The target was a STAS/SEC14 domain-containing protein: MPYTLDHRVLPKYLEVHIKGNIVPGKELKEAMERWSEVAQLCKVKERNLILVFMDLEGRHSTSSKFNLVDTASTYGWQPDYKLSIVVKNEEQYQHLSFTETVMNNLGYEMKLFLSKREAKKWLFD

The starting nanobody, numbered sequentially along its chain, was: EVQLLESGGGEVQPGGSLRLSCAASGFTGEQLASSWYRQAPGKQREWVSVIFAEGLTFYAESVKGRFTISRDNAKNTLYLQMSSLRAEDTAVYYCAKLVMYRIGRRMVAIKYWGQGTLVTVKP

Modelled complex:
Amino acid sequence: MPYTLDHRVLPKYLEVHIKGNIVPGKELKEAMERWSEVAQLCKVKERNLILVFMDLEGRHSTSSKFNLVDTASTYGWQPDYKLSIVVKNEEQYQHLSFTETVMNNLGYEMKLFLSKREAKKWLFD
Amino acid sequence: EVQLLESGGGEVQPGGSLRLSCAASGFTGEQLASSWYRQAPGKQREWVSVIFAEGLTFYAESVKGRFTISRDNAKNTLYLQMSSLRAEDTAVYYCAKLVMYRIGRRMVAIKYWGQGTLVTVKP
Repeated sequence: MPYTLDHRVLPKYLEVHIKGNIVPGKELKEAMERWSEVAQLCKVKERNLILVFMDLEGRHSTSSKFNLVDTASTYGWQPDYKLSIVVKNEEQYQHLSFTETVMNNLGYEMKLFLSKREAKKWLFD
Repeated sequence: EVQLLESGGGEVQPGGSLRLSCAASGFTGEQLASSWYRQAPGKQREWVSVIFAEGLTFYAESVKGRFTISRDNAKNTLYLQMSSLRAEDTAVYYCAKLVMYRIGRRMVAIKYWGQGTLVTVKP
């Protein structure tokens, strides 16, 4: 089954919850849809600080991960968005670490955490 | 004026090698990444490789182990060394450069493209 995306708009930030599975053959398309939805929320609700709780099972190829970040401006992602992601476990952390590296090197602010407390501390620092 | 000029394309036999160059000039922003892309006839342009400002490199799965991206900062030139070429590598190869500009408190990223150089691997 695909994924769910739920959100709350708080006074200073957008909180997002993503849970589900990466569907083989649809990895890039669904990732672009998820992050496009988040970018639209940021635009409409005027938030640029984003806290995401991420629990996705599955893998992306290196090319999919690079292409997702490389085309971020085309689905509305802005360089002034600050993205703090809490992952469920070390395995999910490792799967996203490449994306974190590419995001930061391409001028986007993103950081991964295993702890909600540390994720919020970094986001508001 | 910003310019990206590719060179080094041509015809090559299967298993052969080529080195592509991309000379850059006129950039005033922070150069974050330099990349190679390619576009085969009738297909969408695809990413091939990237080198970031700190020197970290990544490759598409289809070229990993066969292609090497590098740069010469003194000459402001990006390279792609291609080895073990196959018919499926036939494409127009483009260099691209991602540059960040700071305008007050705002940051704007702009991607610049070269015009491309044709690589043909004979059947």

All the structures described here, and every gain, loss or tie, were computed rather than measured.

The starting nanobody served as the reference, and the first mutant changed F to Y at position 52 in its CDR2. F52 lay against V102, N105 and L106 on a target helix. The mutant ranked worse and could not be placed confidently on the target. Tyrosine adds only a hydroxyl, which may have been costly to fit against this largely nonpolar patch.

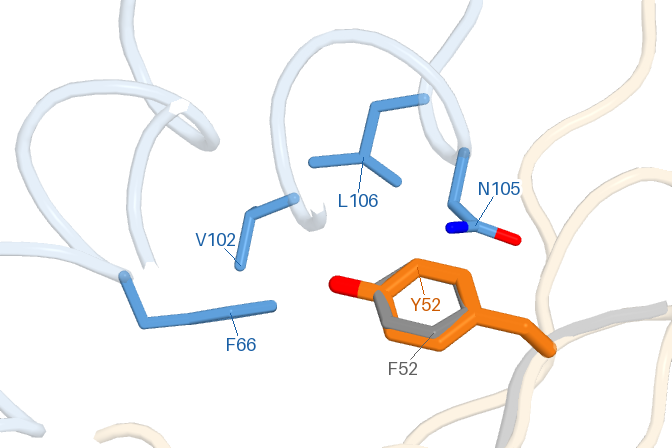
F to Y at position 52, overlaid on the reference pose, with the old side chain gray, the new one orange, and target F66, V102, N105 and L106 blue. In every panel, a dashed line is a polar contact in that particular model; the description keeps to bonds found in a majority of the models.

Also in CDR2, L to F at position 56 replaced a leucine that only grazed target T101. By the model, binding became less likely. No reliable pose emerged, and so faint an original contact did little to explain the loss.

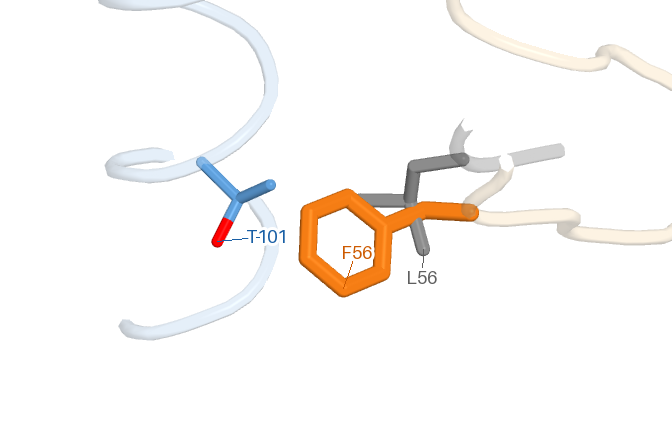
L to F at position 56, beside target T101.

F to S at position 52 removed the ring that rested on target V102, N105 and L106. This mutant ranked below the reference. Its placement was uncertain, but a small, polar serine presumably could not cover the nonpolar surface that phenylalanine had covered.

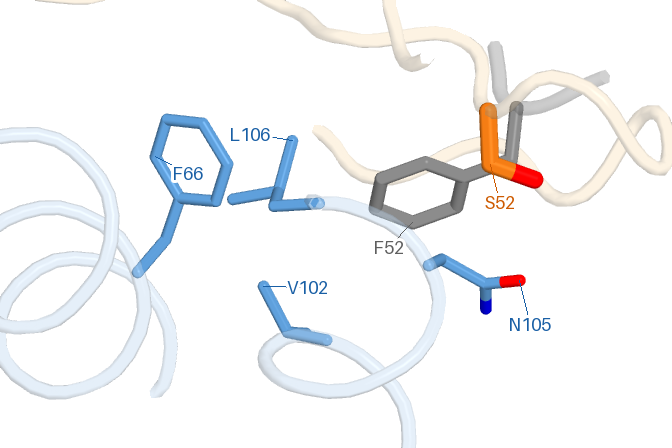
F to S at position 52, with target F66, V102, N105 and L106.

The same ring on target V102, N105 and L106 gave way to a long, charged side chain with F to R at position 52. The result ranked far worse, with no dependable binding geometry. Arginine's charge is expensive to remove from water, and valine and leucine probably offered nothing in return.

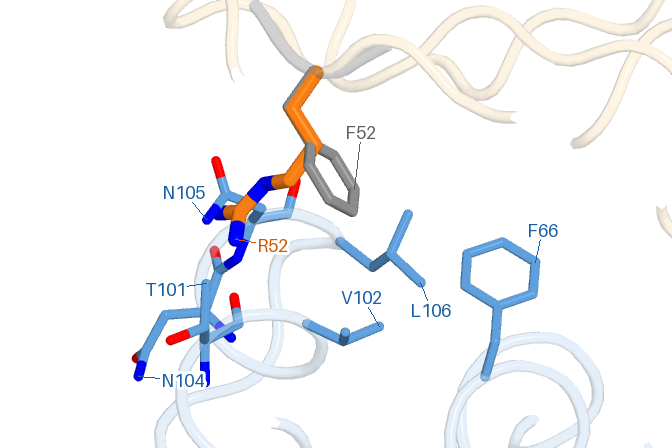
F to R at position 52, overlaid on the reference pose near target F66, V102, N105 and L106.

In CDR3, M to V at position 100 shortened a side chain that leaned on target G107. The ranking was about the same, and the reference kept its methionine. Valine made no lasting contact with the target, which suggested that the original contact had contributed little.

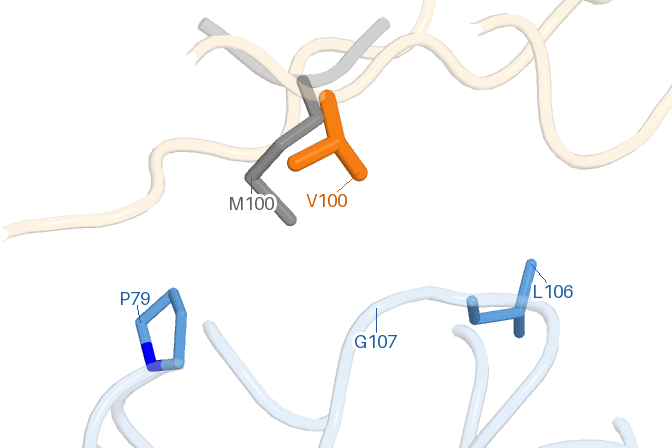
M to V at position 100, with target P79, L106 and G107.

R to L at position 106 of the binder replaced a CDR3 arginine that had no consistent partner on the target. The model rated this mutant less likely to bind and gave it no trustworthy pose. The contacts did not account for the drop.

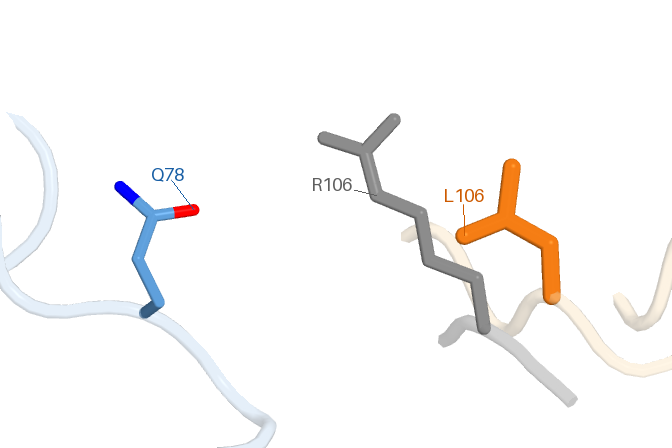
R to L at position 106, overlaid on the reference pose near target Q78.

K to I at position 111 altered the CDR3 lysine that formed a salt bridge with target D70. It ranked worse. Although the new contacts could not be established, isoleucine cannot pair with a carboxylate, so loss of the salt bridge was the likely cause.

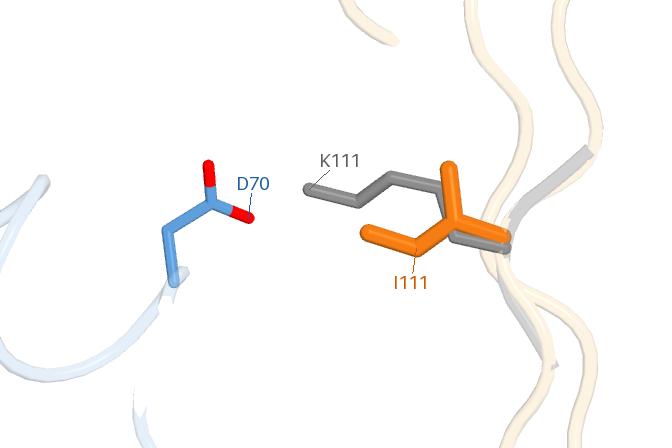
K to I at position 111, overlaid on the reference pose beside target D70.

K to N at position 111 exchanged that same partner of target D70 for a neutral amide. This mutant was far less likely to bind, by the model, and its pose was unresolved. Polarity alone apparently did not suffice: both replacements lacked lysine's reach and positive charge, though the contacts did not show why asparagine fared so poorly.

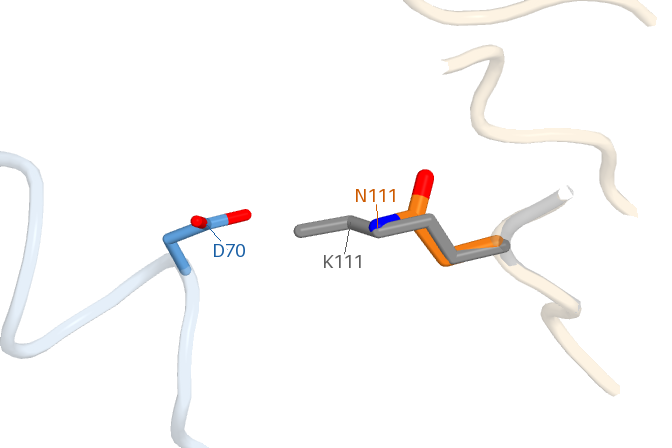
K to N at position 111, overlaid on the reference pose beside target D70.

In CDR1, A to W at position 33 enlarged a residue that just brushed target L106. The mutant ranked worse. It had no well-defined pose, but a space that accommodated a methyl group may have been too tight for an indole.

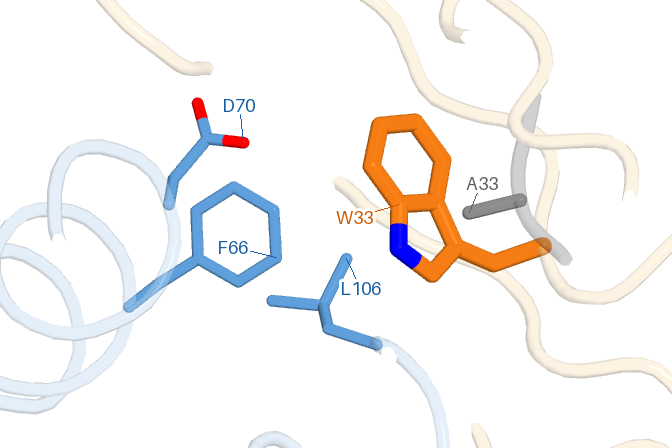
A to W at position 33, with target F66, D70 and L106.

F to W at position 52 put a larger aromatic group in place of the ring lying on target V102, N105 and L106. It ranked far worse and could not be positioned with confidence. Taken with tyrosine, this suggested that being aromatic was not enough, and that the ring's dimensions mattered.

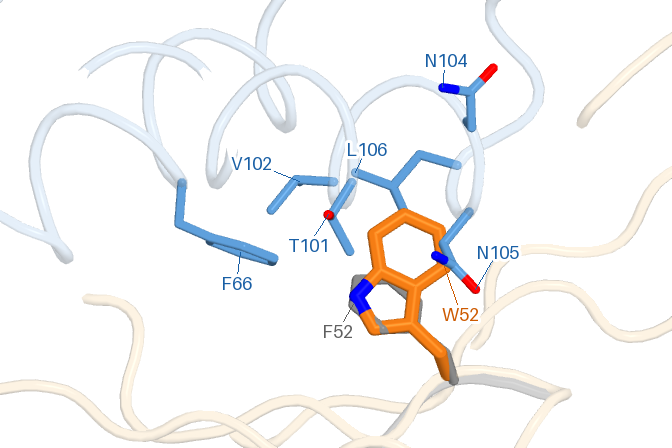
F to W at position 52, overlaid on the reference pose near target F66, V102, N105 and L106.

With F to T at position 52, a short, branched side chain replaced the phenylalanine contacting target V102, N105 and L106. Binding was less likely, by the model, and the arrangement of the complex was uncertain. Threonine has a methyl group that serine lacks, but probably still offered too little nonpolar surface.

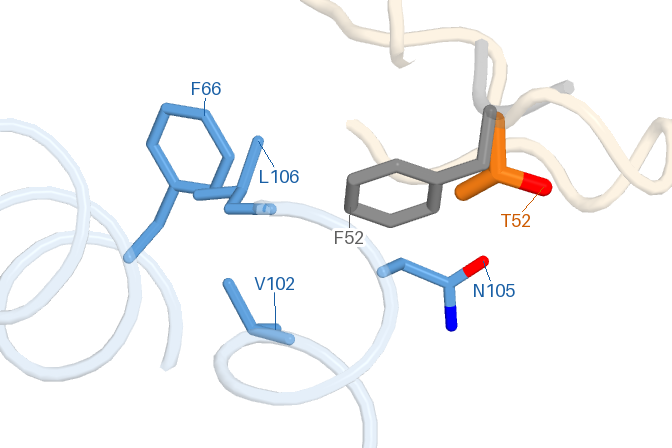
F to T at position 52, overlaid on the reference pose with target F66, V102, N105 and L106.

S to D at position 35 introduced a charge in CDR1, where serine lightly touched target F66. This substitution ranked worse, leaving no reliable pose to inspect. A carboxylate beside a phenyl ring would plausibly lose water without gaining a partner.

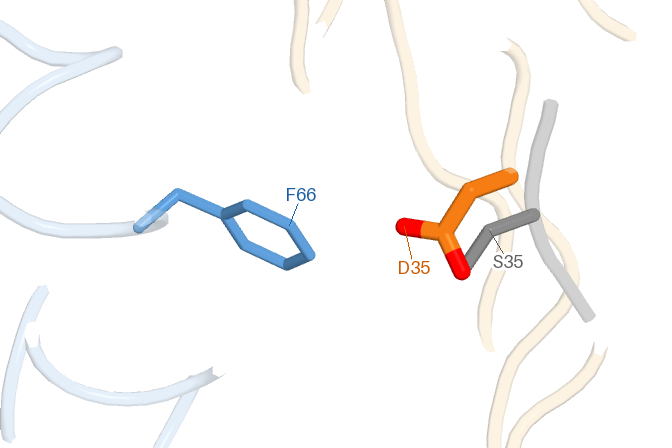
S to D at position 35, beside target F66.

F to G at position 52 stripped away the whole side chain that met target V102, N105 and L106. The mutant ranked worse, and its placement remained in doubt. Glycine would be expected to leave a gap at the interface and might also loosen the backbone.

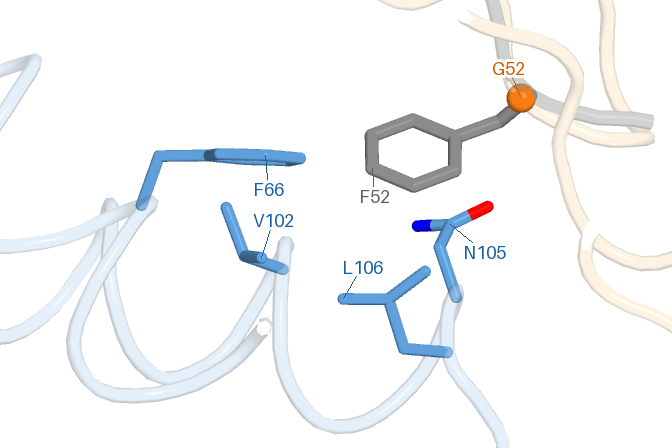
F to G at position 52, overlaid on the reference pose with target F66, V102, N105 and L106.

F to I at position 52 kept a hydrophobic residue where the ring had touched target V102, N105 and L106. The model judged it less likely to bind and did not settle on a pose. Since no replacement matched phenylalanine, the patch seemed to favor a flat, nonpolar ring of just that size.

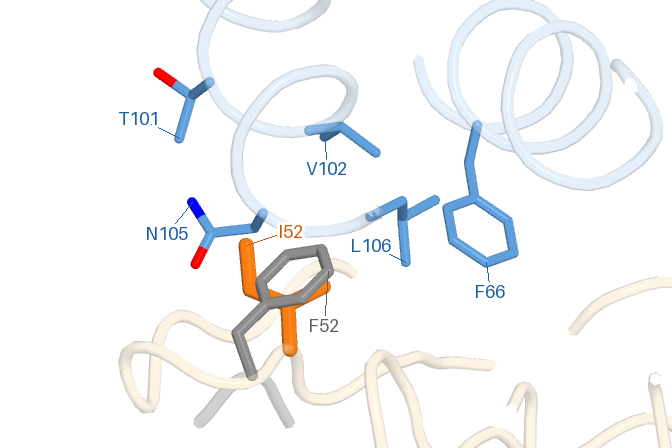
F to I at position 52, with target F66, T101, V102, N105 and L106.

A to L at position 109 lengthened a CDR3 residue that had no persistent contact with the target. This mutant ranked far better and became the reference. L109 nestled against P79 and Y108, both in target loops. Leucine probably reached nonpolar surface that alanine was too short to cover, and the rings of proline and tyrosine make suitable partners for an aliphatic side chain.

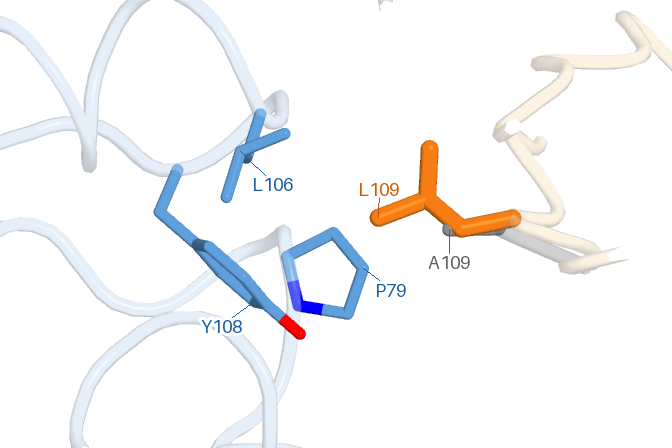
A to L at position 109, with target P79, L106 and Y108.

With L109 in place, E to N at position 54 changed a CDR2 glutamate that lacked a regular target partner. The mutant was more likely to bind, by the model, and took over as the reference. N54 formed a hydrogen bond with target N105. An amide can both donate and accept hydrogen bonds, which likely suited the target's own amide, although the shorter length or loss of charge may also have helped.

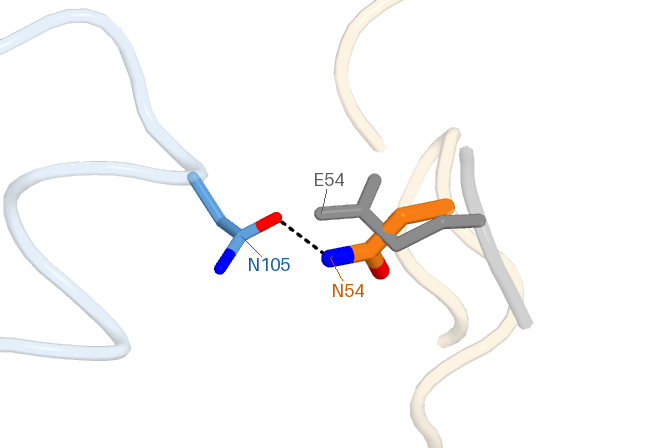
E to N at position 54, beside target N105.

M to K at position 107 was made in the reference carrying L109 and N54, where this CDR3 methionine rested on target P79. It ranked better, and K107 was carried forward too. Lysine kept the P79 contact and added a hydrogen bond to the backbone of target G107. Elsewhere, binder F52 gained packing against target F66, binder E61 against target T62, and binder L109 against target G107. Lysine's hydrocarbon stem probably stood in for methionine while its amine supplied a polar anchor, perhaps seating the wider interface more closely.

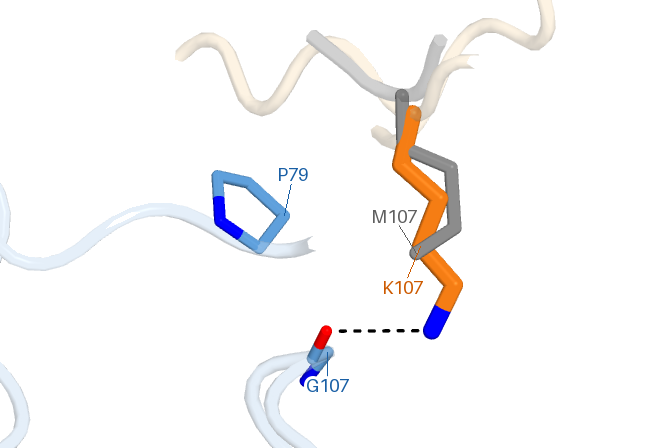
M to K at position 107, with target P79 and G107.

L to I at position 32 moved the branch point of a CDR1 side chain that, in the updated reference, only skimmed target N105, L106 and G107. The mutant ranked far worse, so leucine stayed. I32 pressed against target L106, but binder F52 lost its packing with target F66, and binder L109 lost its packing with target G107. Branching nearer the backbone may have shifted the loop or the binder's seating, gaining a local contact at the expense of others.

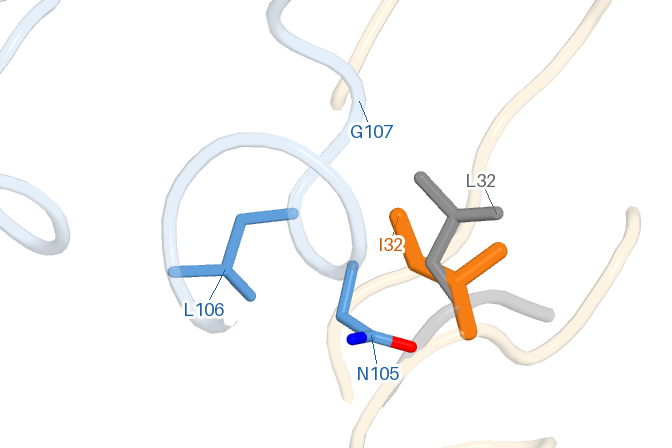
L to I at position 32, with target N105, L106 and G107.

The best design overall combined A to L at position 109, E to N at position 54 and M to K at position 107. It ranked far better than the start and had a confidently predicted interface. Its sequence was: EVQLLESGGGEVQPGGSLRLSCAASGFTGEQLASSWYRQAPGKQREWVSVIFANGLTFYAESVKGRFTISRDNAKNTLYLQMSSLRAEDTAVYYCAKLVMYRIGRRKVLIKYWGQGTLVTVKP

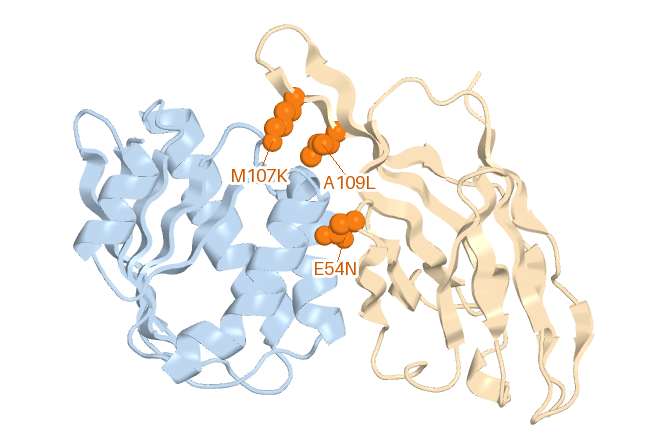
The whole final complex, with the target pale blue, the binder pale orange, and side chains that differ from the start as orange spheres.

The predictions favored a binder that covered the target's helical patch of F66, V102, N105 and L106 with phenylalanine at position 52, and paired target D70 with lysine at 111. They also favored a leucine-sized hydrophobe at 109 reaching target P79 and Y108, an amide at 54 for target N105, and a long hydrogen-bond donor at 107 spanning target P79 and the G107 backbone. Binder W47, V50, F58 and L98 supplied further packing, while binder Y37 hydrogen-bonded to target D70 and binder E61 to target S61, T62 and S63, though none of those binder positions was varied.

The predictions argued against smaller, larger or more polar residues at binder position 52, and against losing the charge at 111. They also disfavored aromatic bulk at 33 or 56, an acid at 35, leucine at 106 and isoleucine at 32, even though the residues replaced there had made little or no contact with the target.